Nanobody variants against a putative Pasteurellaceae endonuclease

A helix glutamate, with both an arginine and a serine of the binder against it, marks this site on a putative endonuclease from Pasteurellaceae. The binder is a 115-residue nanobody. All structures and binding outcomes here are computed predictions, not measurements.

Target, possibly one domain of the protein: MKYLTELGLPLIKPHFAQNIELGNTDLIAAKPWSVYLLHCSNQAFYCGISNQPEQRFKAHLAGKGAKFTRMHPPLEMRLVYQALSRAEASRLEAKIKRLSAAQKRSLWCKLAEYLSG

Starting nanobody: QVQLVESGGGLVQAGGSLRLSCAASGFDFEISRMYWYRQAPGKEREWVAAILVIIDSIEYADSVKGRFTISRDNAKNTVYLQMNSLKPEDTAVYYCYVNLGRDYWGQGTQVTVSA

The two are predicted to dock like this:
């Protein structure tokens, strides 16, 4: 919570309102996945997905995440997109992983712009 | 300022087709999830279709699957709803919708399907 709150979140929030007017408030929970970036100690970016990003960040910090982040500990996490199905998050993750290092850095800086505003 | 402007509605005979457009401005269209809703007289507004633009993740209500197709043109910041095999029960005002922390609705476009 602390790291995500301190980082802020991008304002890119797709909608959960499909059936709220029909009296089903639990439909928001049906899309709990996020795509995140980690800025790592080697100055590279790691992209992942999680339905519990705070817990996932703690796992990365504790060396219980991916091989990449065990070798290059994360310094900061930022959320790229929230409120996704698992399939949507996986597809967006794949798109982000194909970005060059320069493109990932450009995306990272955009996320900071939303956070500082 | 966020704006959504629908067009393309009209009167059509059952079995016919119409193509609706929603021109969007005032927000980052390419990373948005855009929706079509409709509201028939005396009924609750109902969801029809959605697209998460950046990855083309598309969903449809069961009542329109196989007949309606949602698509987009990023250069024009526009979402489309191609409606084929129209039925009288498709008669409604069709609305474009996006949420960017609060709800934004277009003015709506009337679709009337005669028997």
């Amino acid at each position: 919570m602390k790291y995500l709150t301190e980082l802020g979140l991008p304002l890119i929030k797709p909608h959960f309102a499909q059936n709220i007017e029909l009296g089903n408030t639990d439909l928001i929970a049906a899309k709990p996945w996020s795509v995140y970036l980690l800025h790592c100690s080697n100055q590279a970016f790691y992209c992942g997905i999680s339905n519990q990003p705070e817990q996932r960040f703690k796992a990365h910090l504790a060396g219980k995440g991916a091989k990449f982040t065990r070798m290059h500990p994360p310094l900061e996490m930022r959320l790229v997109y929230q409120a996704l199905s698992r399939a949507e998050a996986s597809r967006l993750e794949a798109k982000i992983k194909r970005l060059s290092a320069a493109q990932k850095r450009s995306l990272w800086c955009k996320l900071a712009e939303y956070l500082s505003g | 300022q966020v704006q959504l402007v629908e067009s393309g509605g009209g009167l059509v005979q059952a079995g016919g087709s119409l193509r609706l457009s929603c021109a969007a401005s005032g927000f980052d269209f390419e990373i948005s999830r855009m929706y079509w809703y409709r509201q028939a007289p005396g009924k609750e507004r109902e969801w029809v279709a959605a697209i998460l633009v950046i990855i083309d993740s598309i969903e449809y209500a069961d009542s329109v699957k196989g007949r309606f197709t949602i698509s987009r043109d990023n250069a024009k910041n526009t979402v489309y709803l191609q409606m084929n095999s129209l039925k009288p029960e498709d008669t409604a005002v069709y609305y474009c919708y996006v949420n960017l922390g609060r709800d934004y609705w277009g003015q709506g476009t009337q679709v009337t399907v005669s028997a």

Numbering runs sequentially along each chain, not by an antibody scheme. The glutamate is target Glu88, and nearby the binder's Glu59 forms a salt bridge with target Lys31. Mutations are always in the binder, and each variant is built on and compared with the baseline, the best design so far.

Tyr35Asp + Leu52Tyr + Asp103His changes all three CDR loops. Tyr35 rests against target His15, Leu52 grazes target Tyr81, Leu84 and Glu88, and Asp103 has no consistent partner. When these mutations enter the baseline, predicted binding declines sharply. No reliable complex emerges, so there are no new contacts to read. Aspartate gives up an aromatic face, and tyrosine may be too bulky at 52.

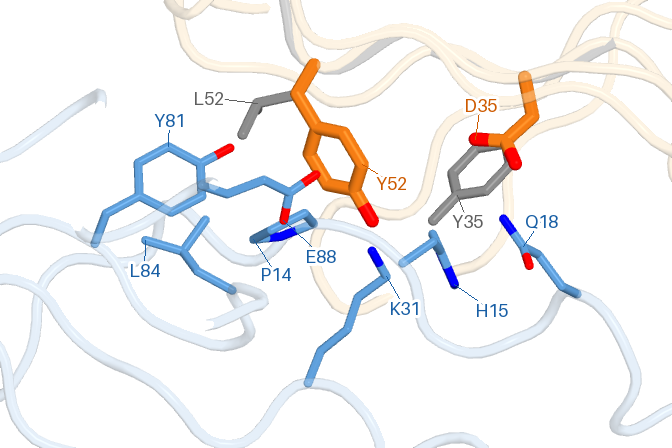
Leu52Tyr and Tyr35Asp overlaid on the baseline pose near target His15, Tyr81 and Glu88, with old side chains gray, new ones orange and target residues blue. Dashes in these pictures mark polar contacts in a single prediction; only those that persist from model to model count as bonds in the text.

In Ser57Ala + Asn99Tyr, the CDR2 serine hydrogen-bonds to target Glu88 and the CDR3 asparagine lies against target His15. The pair appears to compromise predicted binding severely, leaving the nanobody's placement uncertain. Alanine has no hydroxyl to offer the carboxylate, though the large ring at 99 could also be responsible.

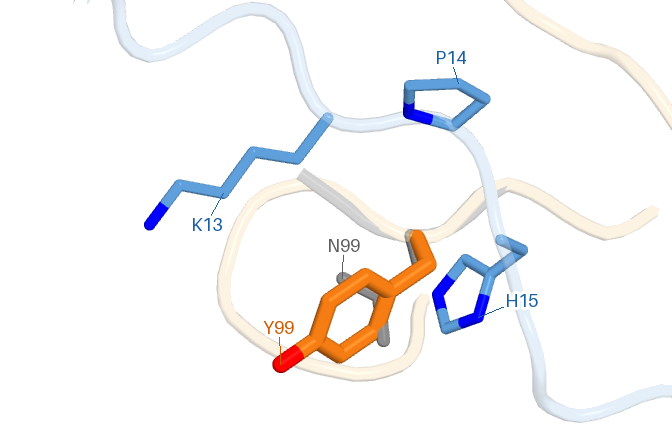
Asn99Tyr overlaid on the baseline pose beside target Lys13, Pro14 and His15.

Arg33Gly + Ile54Leu + Asn99Glu replaces the CDR1 arginine, which forms a salt bridge with target Glu88 and lies against target Lys31 despite their like charges. Ile54 touches target Lys95, and Asn99 target His15. This variant is predicted to bind far less tightly than the baseline, with no dependable pose. Losing the salt bridge is a plausible cause.

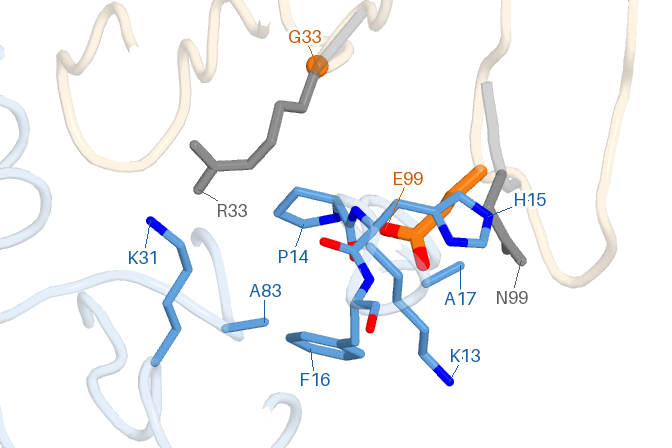
Arg33Gly and Asn99Glu overlaid on the baseline pose near target His15, Lys31 and Ala83.

Leu52Val + Ser57Ala + Leu100Gly shortens the two CDR2 residues beside target Glu88, along with a CDR3 leucine that makes no lasting contact. Predicted affinity is much lower than the baseline's, and the docking is unresolved. The serine's hydrogen bond is again impossible, while glycine may loosen CDR3.

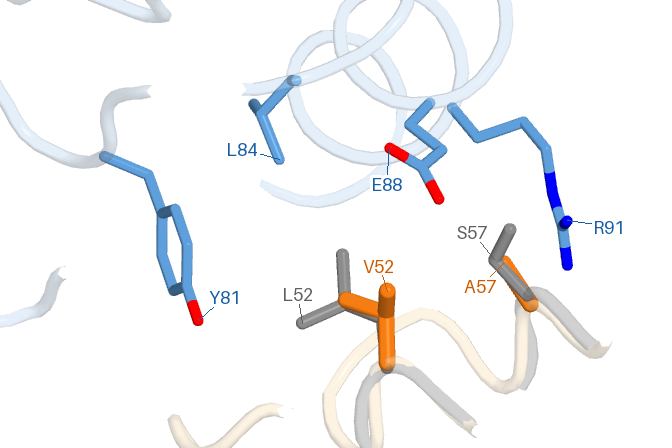
Leu52Val and Ser57Ala overlaid on the baseline pose by target Tyr81, Leu84 and Glu88.

Arg33Ser + Leu52Gln + Asn99Thr alters the salt bridge to target Glu88, the leucine near target Tyr81 and the asparagine on target His15. With these in place, modelled binding falls steeply and no credible pose remains. Serine lacks arginine's reach and charge, and glutamine puts an amide beside mostly nonpolar neighbours. Either could matter.

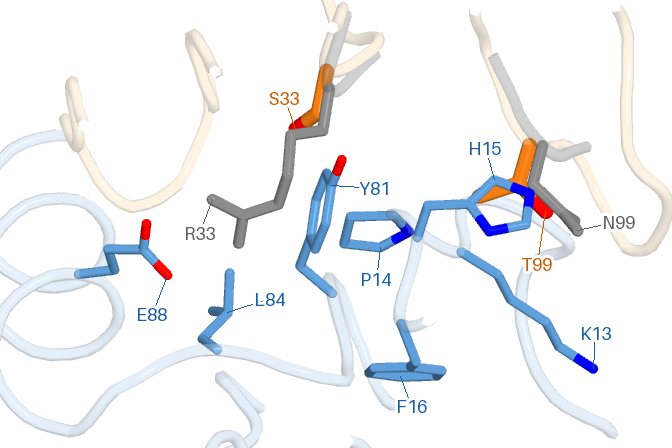
Arg33Ser and Asn99Thr overlaid on the baseline pose near target His15, Tyr81 and Glu88.

Tyr35Leu + Leu52Phe removes the ring lying on target His15 and adds one where leucine brushes target Tyr81, Leu84 and Glu88. The exchange appears very damaging to predicted binding, and the complex cannot be placed reliably. Both side chains are nonpolar, so shape may matter here more than hydrophobicity alone.

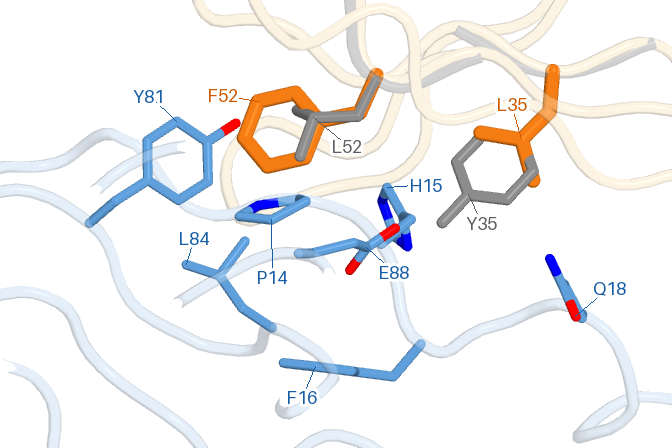
Leu52Phe and Tyr35Leu overlaid on the baseline pose near target His15, Tyr81 and Leu84.

Arg33Ala + Asp103Ile pairs the arginine on target Glu88 with an aspartate that has no regular target contact. The modelled complex is far weaker than the baseline and has no settled geometry. Only the arginine has an interaction with the target to lose, making it the likelier cause, although position 103 could shape CDR3.

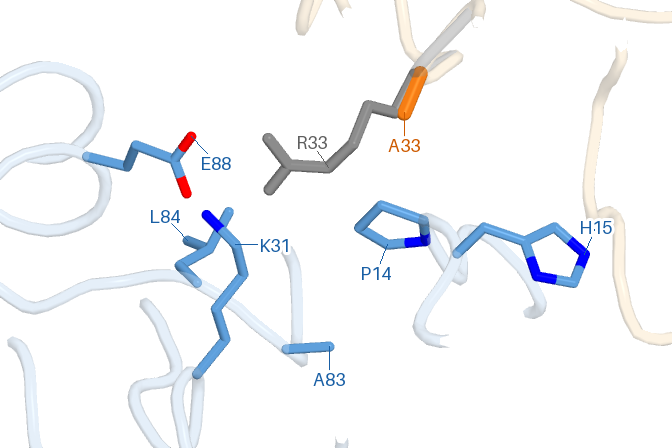
Arg33Ala overlaid on the baseline pose by target Lys31, Ala83 and Glu88.

Ile31Ala + Gly101Asp changes a CDR1 residue whose backbone hydrogen-bonds to target Tyr81, and a CDR3 glycine with no stable contact. Predicted affinity is higher, and this variant becomes the baseline. The nanobody shifts, with Ala31 keeping the backbone bond and now meeting target Pro10, while Asp101 finds no partner. The gain may come from the new seating, but neither mutation can be credited alone.

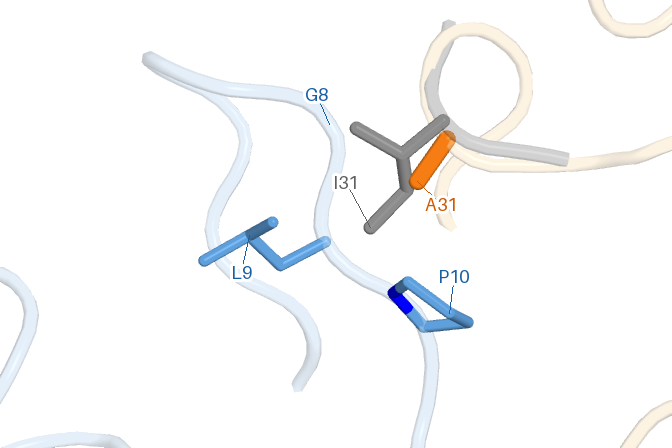
Ile31Ala beside target Gly8, Leu9 and Pro10, with the previous binder overlaid on the new pose.

In Ala31Ile + Asn99Lys + Asp103Glu, the alanine sits on target Pro10, Asn99 now only grazes target Phe16, and Asp103 has no steady partner. When these are introduced, predicted binding declines. Ile31 keeps the backbone bond and touches target Pro10, Leu11 and Ile12, while Lys99 brushes target His15. However, the pose moves and framework Trp105 leaves target Leu22, so local gains may be offset elsewhere.

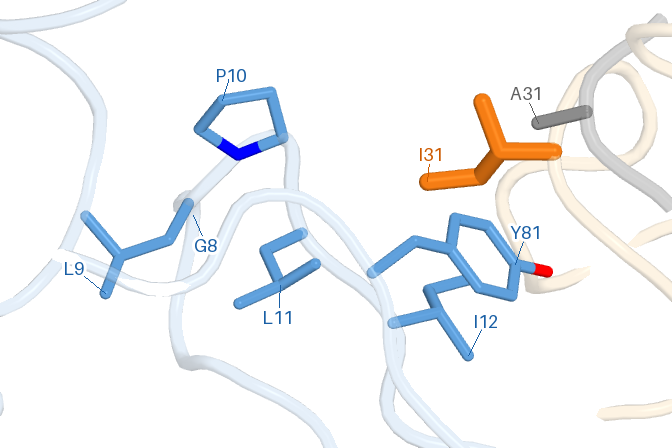
Ala31Ile among target Pro10, Leu11, Ile12 and Tyr81.

Glu30Gly + Asn99Lys changes a CDR1 glutamate with no consistent contact and the asparagine skimming target Phe16. The pair appears neutral for predicted binding and is not carried forward. Gly30 has no partner either, and Lys99 likewise skims Phe16. In a shifted pose, framework Trp47 trades target Leu27 for Ile28, and Trp105 loses target Leu22. That contact alone therefore seems not to decide the outcome.

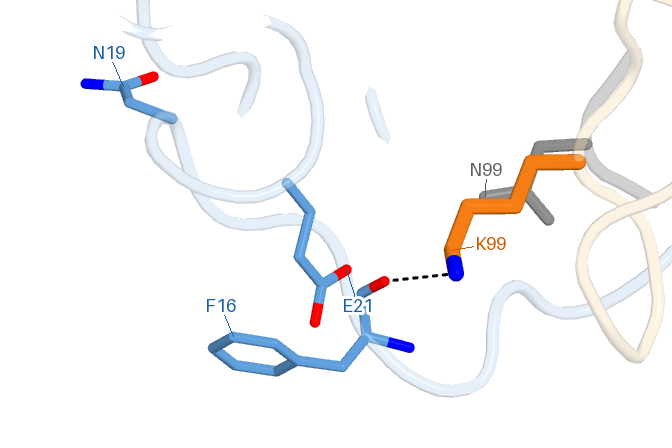
Asn99Lys near target Phe16, Asn19 and Glu21.

Ala31Tyr + Arg33Glu replaces the alanine on target Pro10 and the arginine on target Glu88, which in this baseline also hydrogen-bonds to the backbone of target Ala83. The variant is expected to bind far less tightly and yields no trustworthy pose. Reversing the charge probably sets up repulsion with Glu88, which obscures the tyrosine's own effect.

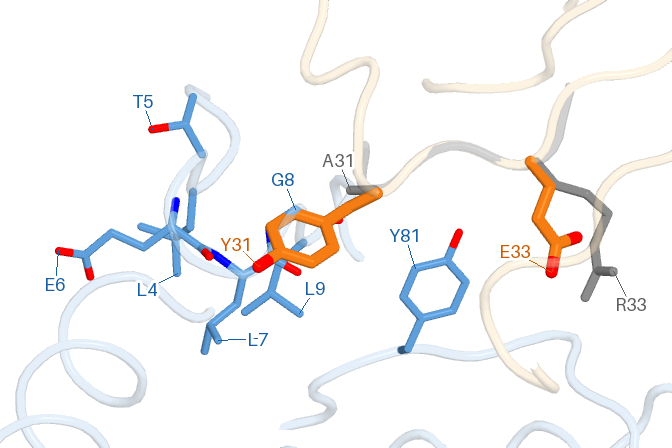
Arg33Glu and Ala31Tyr overlaid on the baseline pose, with target Leu4, Leu9 and Tyr81.

Phe27Ile + Ala31Trp + Ile55Val involves a CDR1 phenylalanine without a regular contact, the alanine on target Pro10, and a CDR2 isoleucine against target Glu88, Arg91 and Lys95. Predicted affinity is higher, and all three mutations pass into the baseline. Trp31 keeps the backbone bond and nestles among target Leu4, Pro10, Val80, Tyr81 and Leu92. Val55 retains its position's backbone bond to target Arg91 and lies against Arg91 and Leu92, with the binder's Ile54 also reaching Leu92. Ile27 has no steady partner. The broad indole filling a hydrophobic patch is the likeliest explanation, though it is not tested alone.

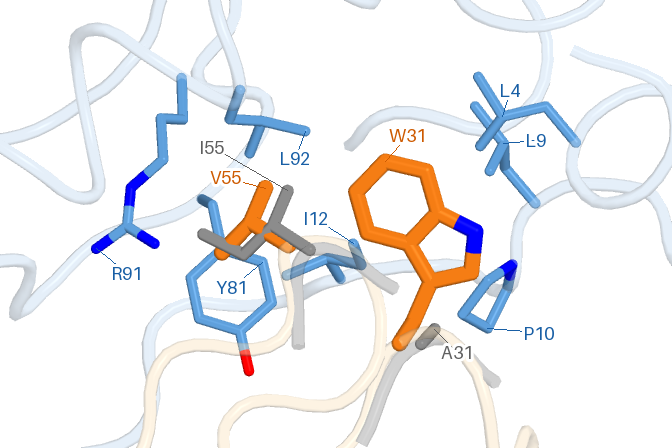
Ala31Trp and Ile55Val with target Leu4, Pro10, Tyr81, Arg91 and Leu92.

Leu52Gly + Val55Trp changes the leucine, now firmly against target Tyr81 and Glu88, and the valine on target Arg91 and Leu92. With both introduced, predicted binding drops steeply and no convincing complex forms. Glycine probably leaves a gap, while tryptophan may crowd the helix.

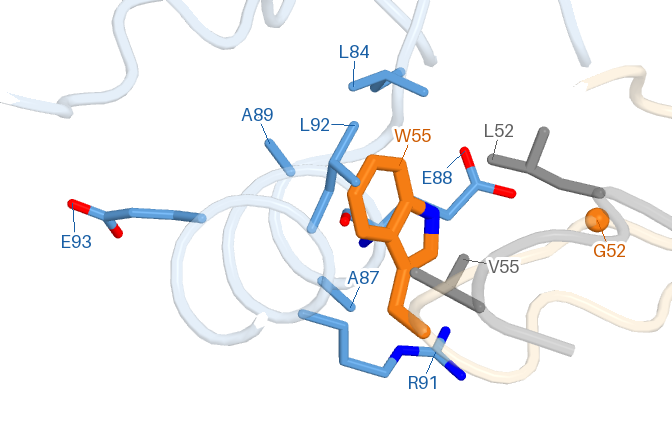
Val55Trp and Leu52Gly overlaid on the baseline pose along target Glu88, Arg91 and Leu92.

Arg33Trp + Tyr35Asn + Asp56Tyr replaces the arginine linking target Ala83 and Glu88, a tyrosine now without a lasting contact, and a CDR2 aspartate grazing target Arg91. The set appears to compromise predicted binding badly, leaving the pose undefined. Tryptophan supplies bulk but no charge to pair with Glu88, which may explain the loss.

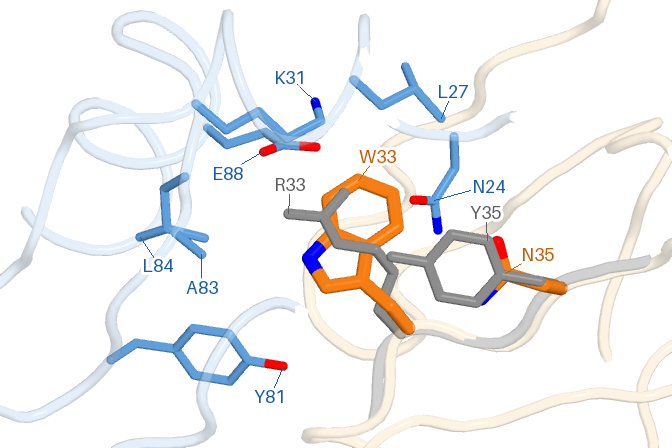
Arg33Trp and Tyr35Asn overlaid on the baseline pose near target Lys31, Ala83 and Glu88.

Trp31Tyr + Leu52Lys + Ser57Tyr alters the indole in the hydrophobic patch, the leucine on target Tyr81 and the serine bonded to target Glu88. The modelled complex is much weaker than the baseline, with no reliable arrangement. Lysine might seem suited to Glu88, but it would sit beside nonpolar residues, and tyrosine at 57 may be too long to reproduce serine's bond.

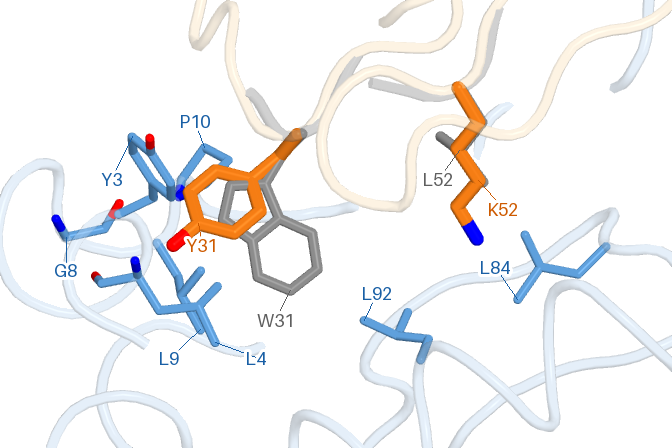
Trp31Tyr and Leu52Lys overlaid on the baseline pose near target Leu4, Pro10, Leu84 and Leu92.

Arg33Gly + Asp103Trp removes the side chain that holds target Glu88 and Ala83, and enlarges an aspartate that now brushes target Gln18 and Asn19. Predicted affinity is far lower, and the placement is again uncertain. If the missing arginine is responsible, Trp31 cannot make up for it.

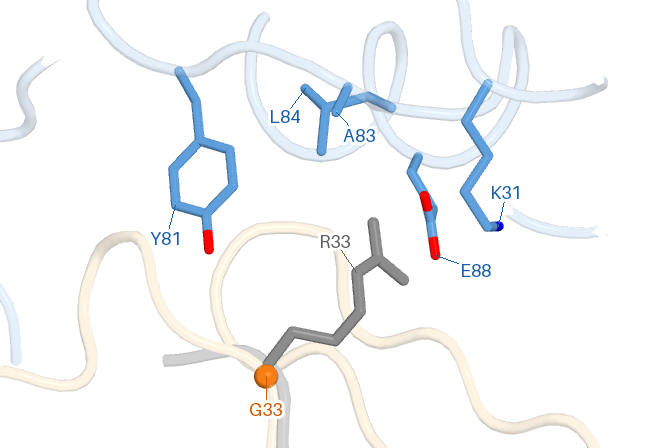
Arg33Gly overlaid on the baseline pose by target Lys31, Ala83 and Glu88.

Glu30Phe + Trp31Met changes a glutamate that just reaches target Tyr3 and the tryptophan spanning target Leu4, Pro10, Val80, Tyr81 and Leu92. When the pair is introduced, predicted binding declines sharply. Met31 keeps the backbone bond and touches target Leu9, Pro10 and Tyr81, but misses Leu4, Val80 and Leu92. Phe30 only grazes target Leu7, and Asn99 settles on target Phe16. A slender, flexible chain probably covers the patch less well than an indole.

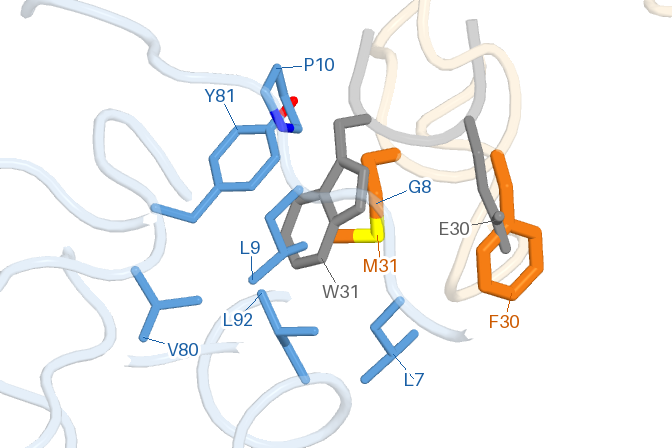
Trp31Met and Glu30Phe near target Leu7, Leu9, Pro10, Tyr81 and Leu92.

Trp31Ile + Asp101Gly restores the starting residues in place of the tryptophan in the patch and an aspartate with no steady partner. The reversion appears to weaken predicted binding greatly. The pose moves, and Ile31 keeps the backbone bond but rests only on target Leu9 and Pro10. Gly101 gains a backbone bond to target His15 and Val55 meets target Glu88, yet Leu52 leaves target Tyr81 and Ile54 leaves target Leu92. The tryptophan may therefore help seat CDR2 as well.

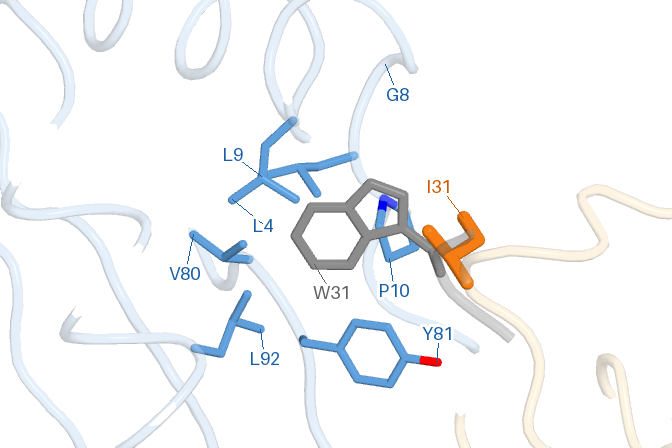
Trp31Ile among target Leu4, Leu9, Pro10, Val80, Tyr81 and Leu92.

Trp31Ile + Val55Ile + Asp101Gly makes the same two changes and also reverts the valine on target Arg91 and Leu92. This variant is predicted to bind far less tightly than the baseline. In a shifted pose, Ile31 again rests on target Leu9 and Pro10, Ile55 on target Glu88, Arg91 and Lys95, and Gly101 grazes target Lys13. Only Phe27Ile separates it from the start, so that mutation alone does not account for the baseline's advantage.

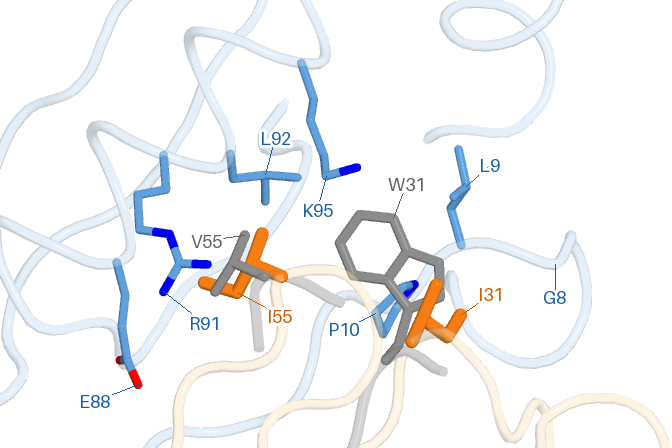
Trp31Ile and Val55Ile with target Leu9, Pro10, Glu88, Arg91 and Lys95.

The best design overall is Phe27Ile + Ile31Trp + Ile55Val + Gly101Asp relative to the start. It is predicted to bind far better than the starting nanobody, with a confidently modelled interface.

Final nanobody: QVQLVESGGGLVQAGGSLRLSCAASGIDFEWSRMYWYRQAPGKEREWVAAILVIVDSIEYADSVKGRFTISRDNAKNTVYLQMNSLKPEDTAVYYCYVNLDRDYWGQGTQVTVSA

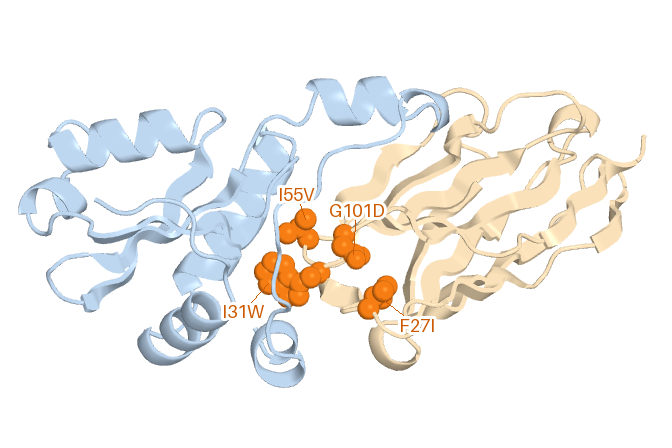
The whole final complex, with the target pale blue, the binder pale orange and side chains that differ from the start as orange spheres.

The predictions favor a binder that combines hydrophobic coverage with polar anchors on target Glu88. Position 31 does best with tryptophan, covering target Leu4, Pro10, Val80 and Leu92 while its backbone bonds to target Tyr81. Position 33 favors arginine for the salt bridge, and position 57 the small hydroxyl of serine. Aliphatic residues of moderate size at 52, 54 and 55 fit against target Tyr81 and the helix from Glu88 to Lys95. Glu59 pairs with target Lys31, and framework Tyr37, Trp47 and Trp105 cover target Leu22, Asn24 and Leu27, though none of these four is varied. CDR3 contributes little direct contact.

The predictions argue against trading Trp31 for a smaller side chain, and against replacing Arg33, Tyr35, Leu52 or Ser57, since every variant that changes one of those four loses its reliable pose. Because mutations always come in groups, these preferences are inferred from recurring patterns.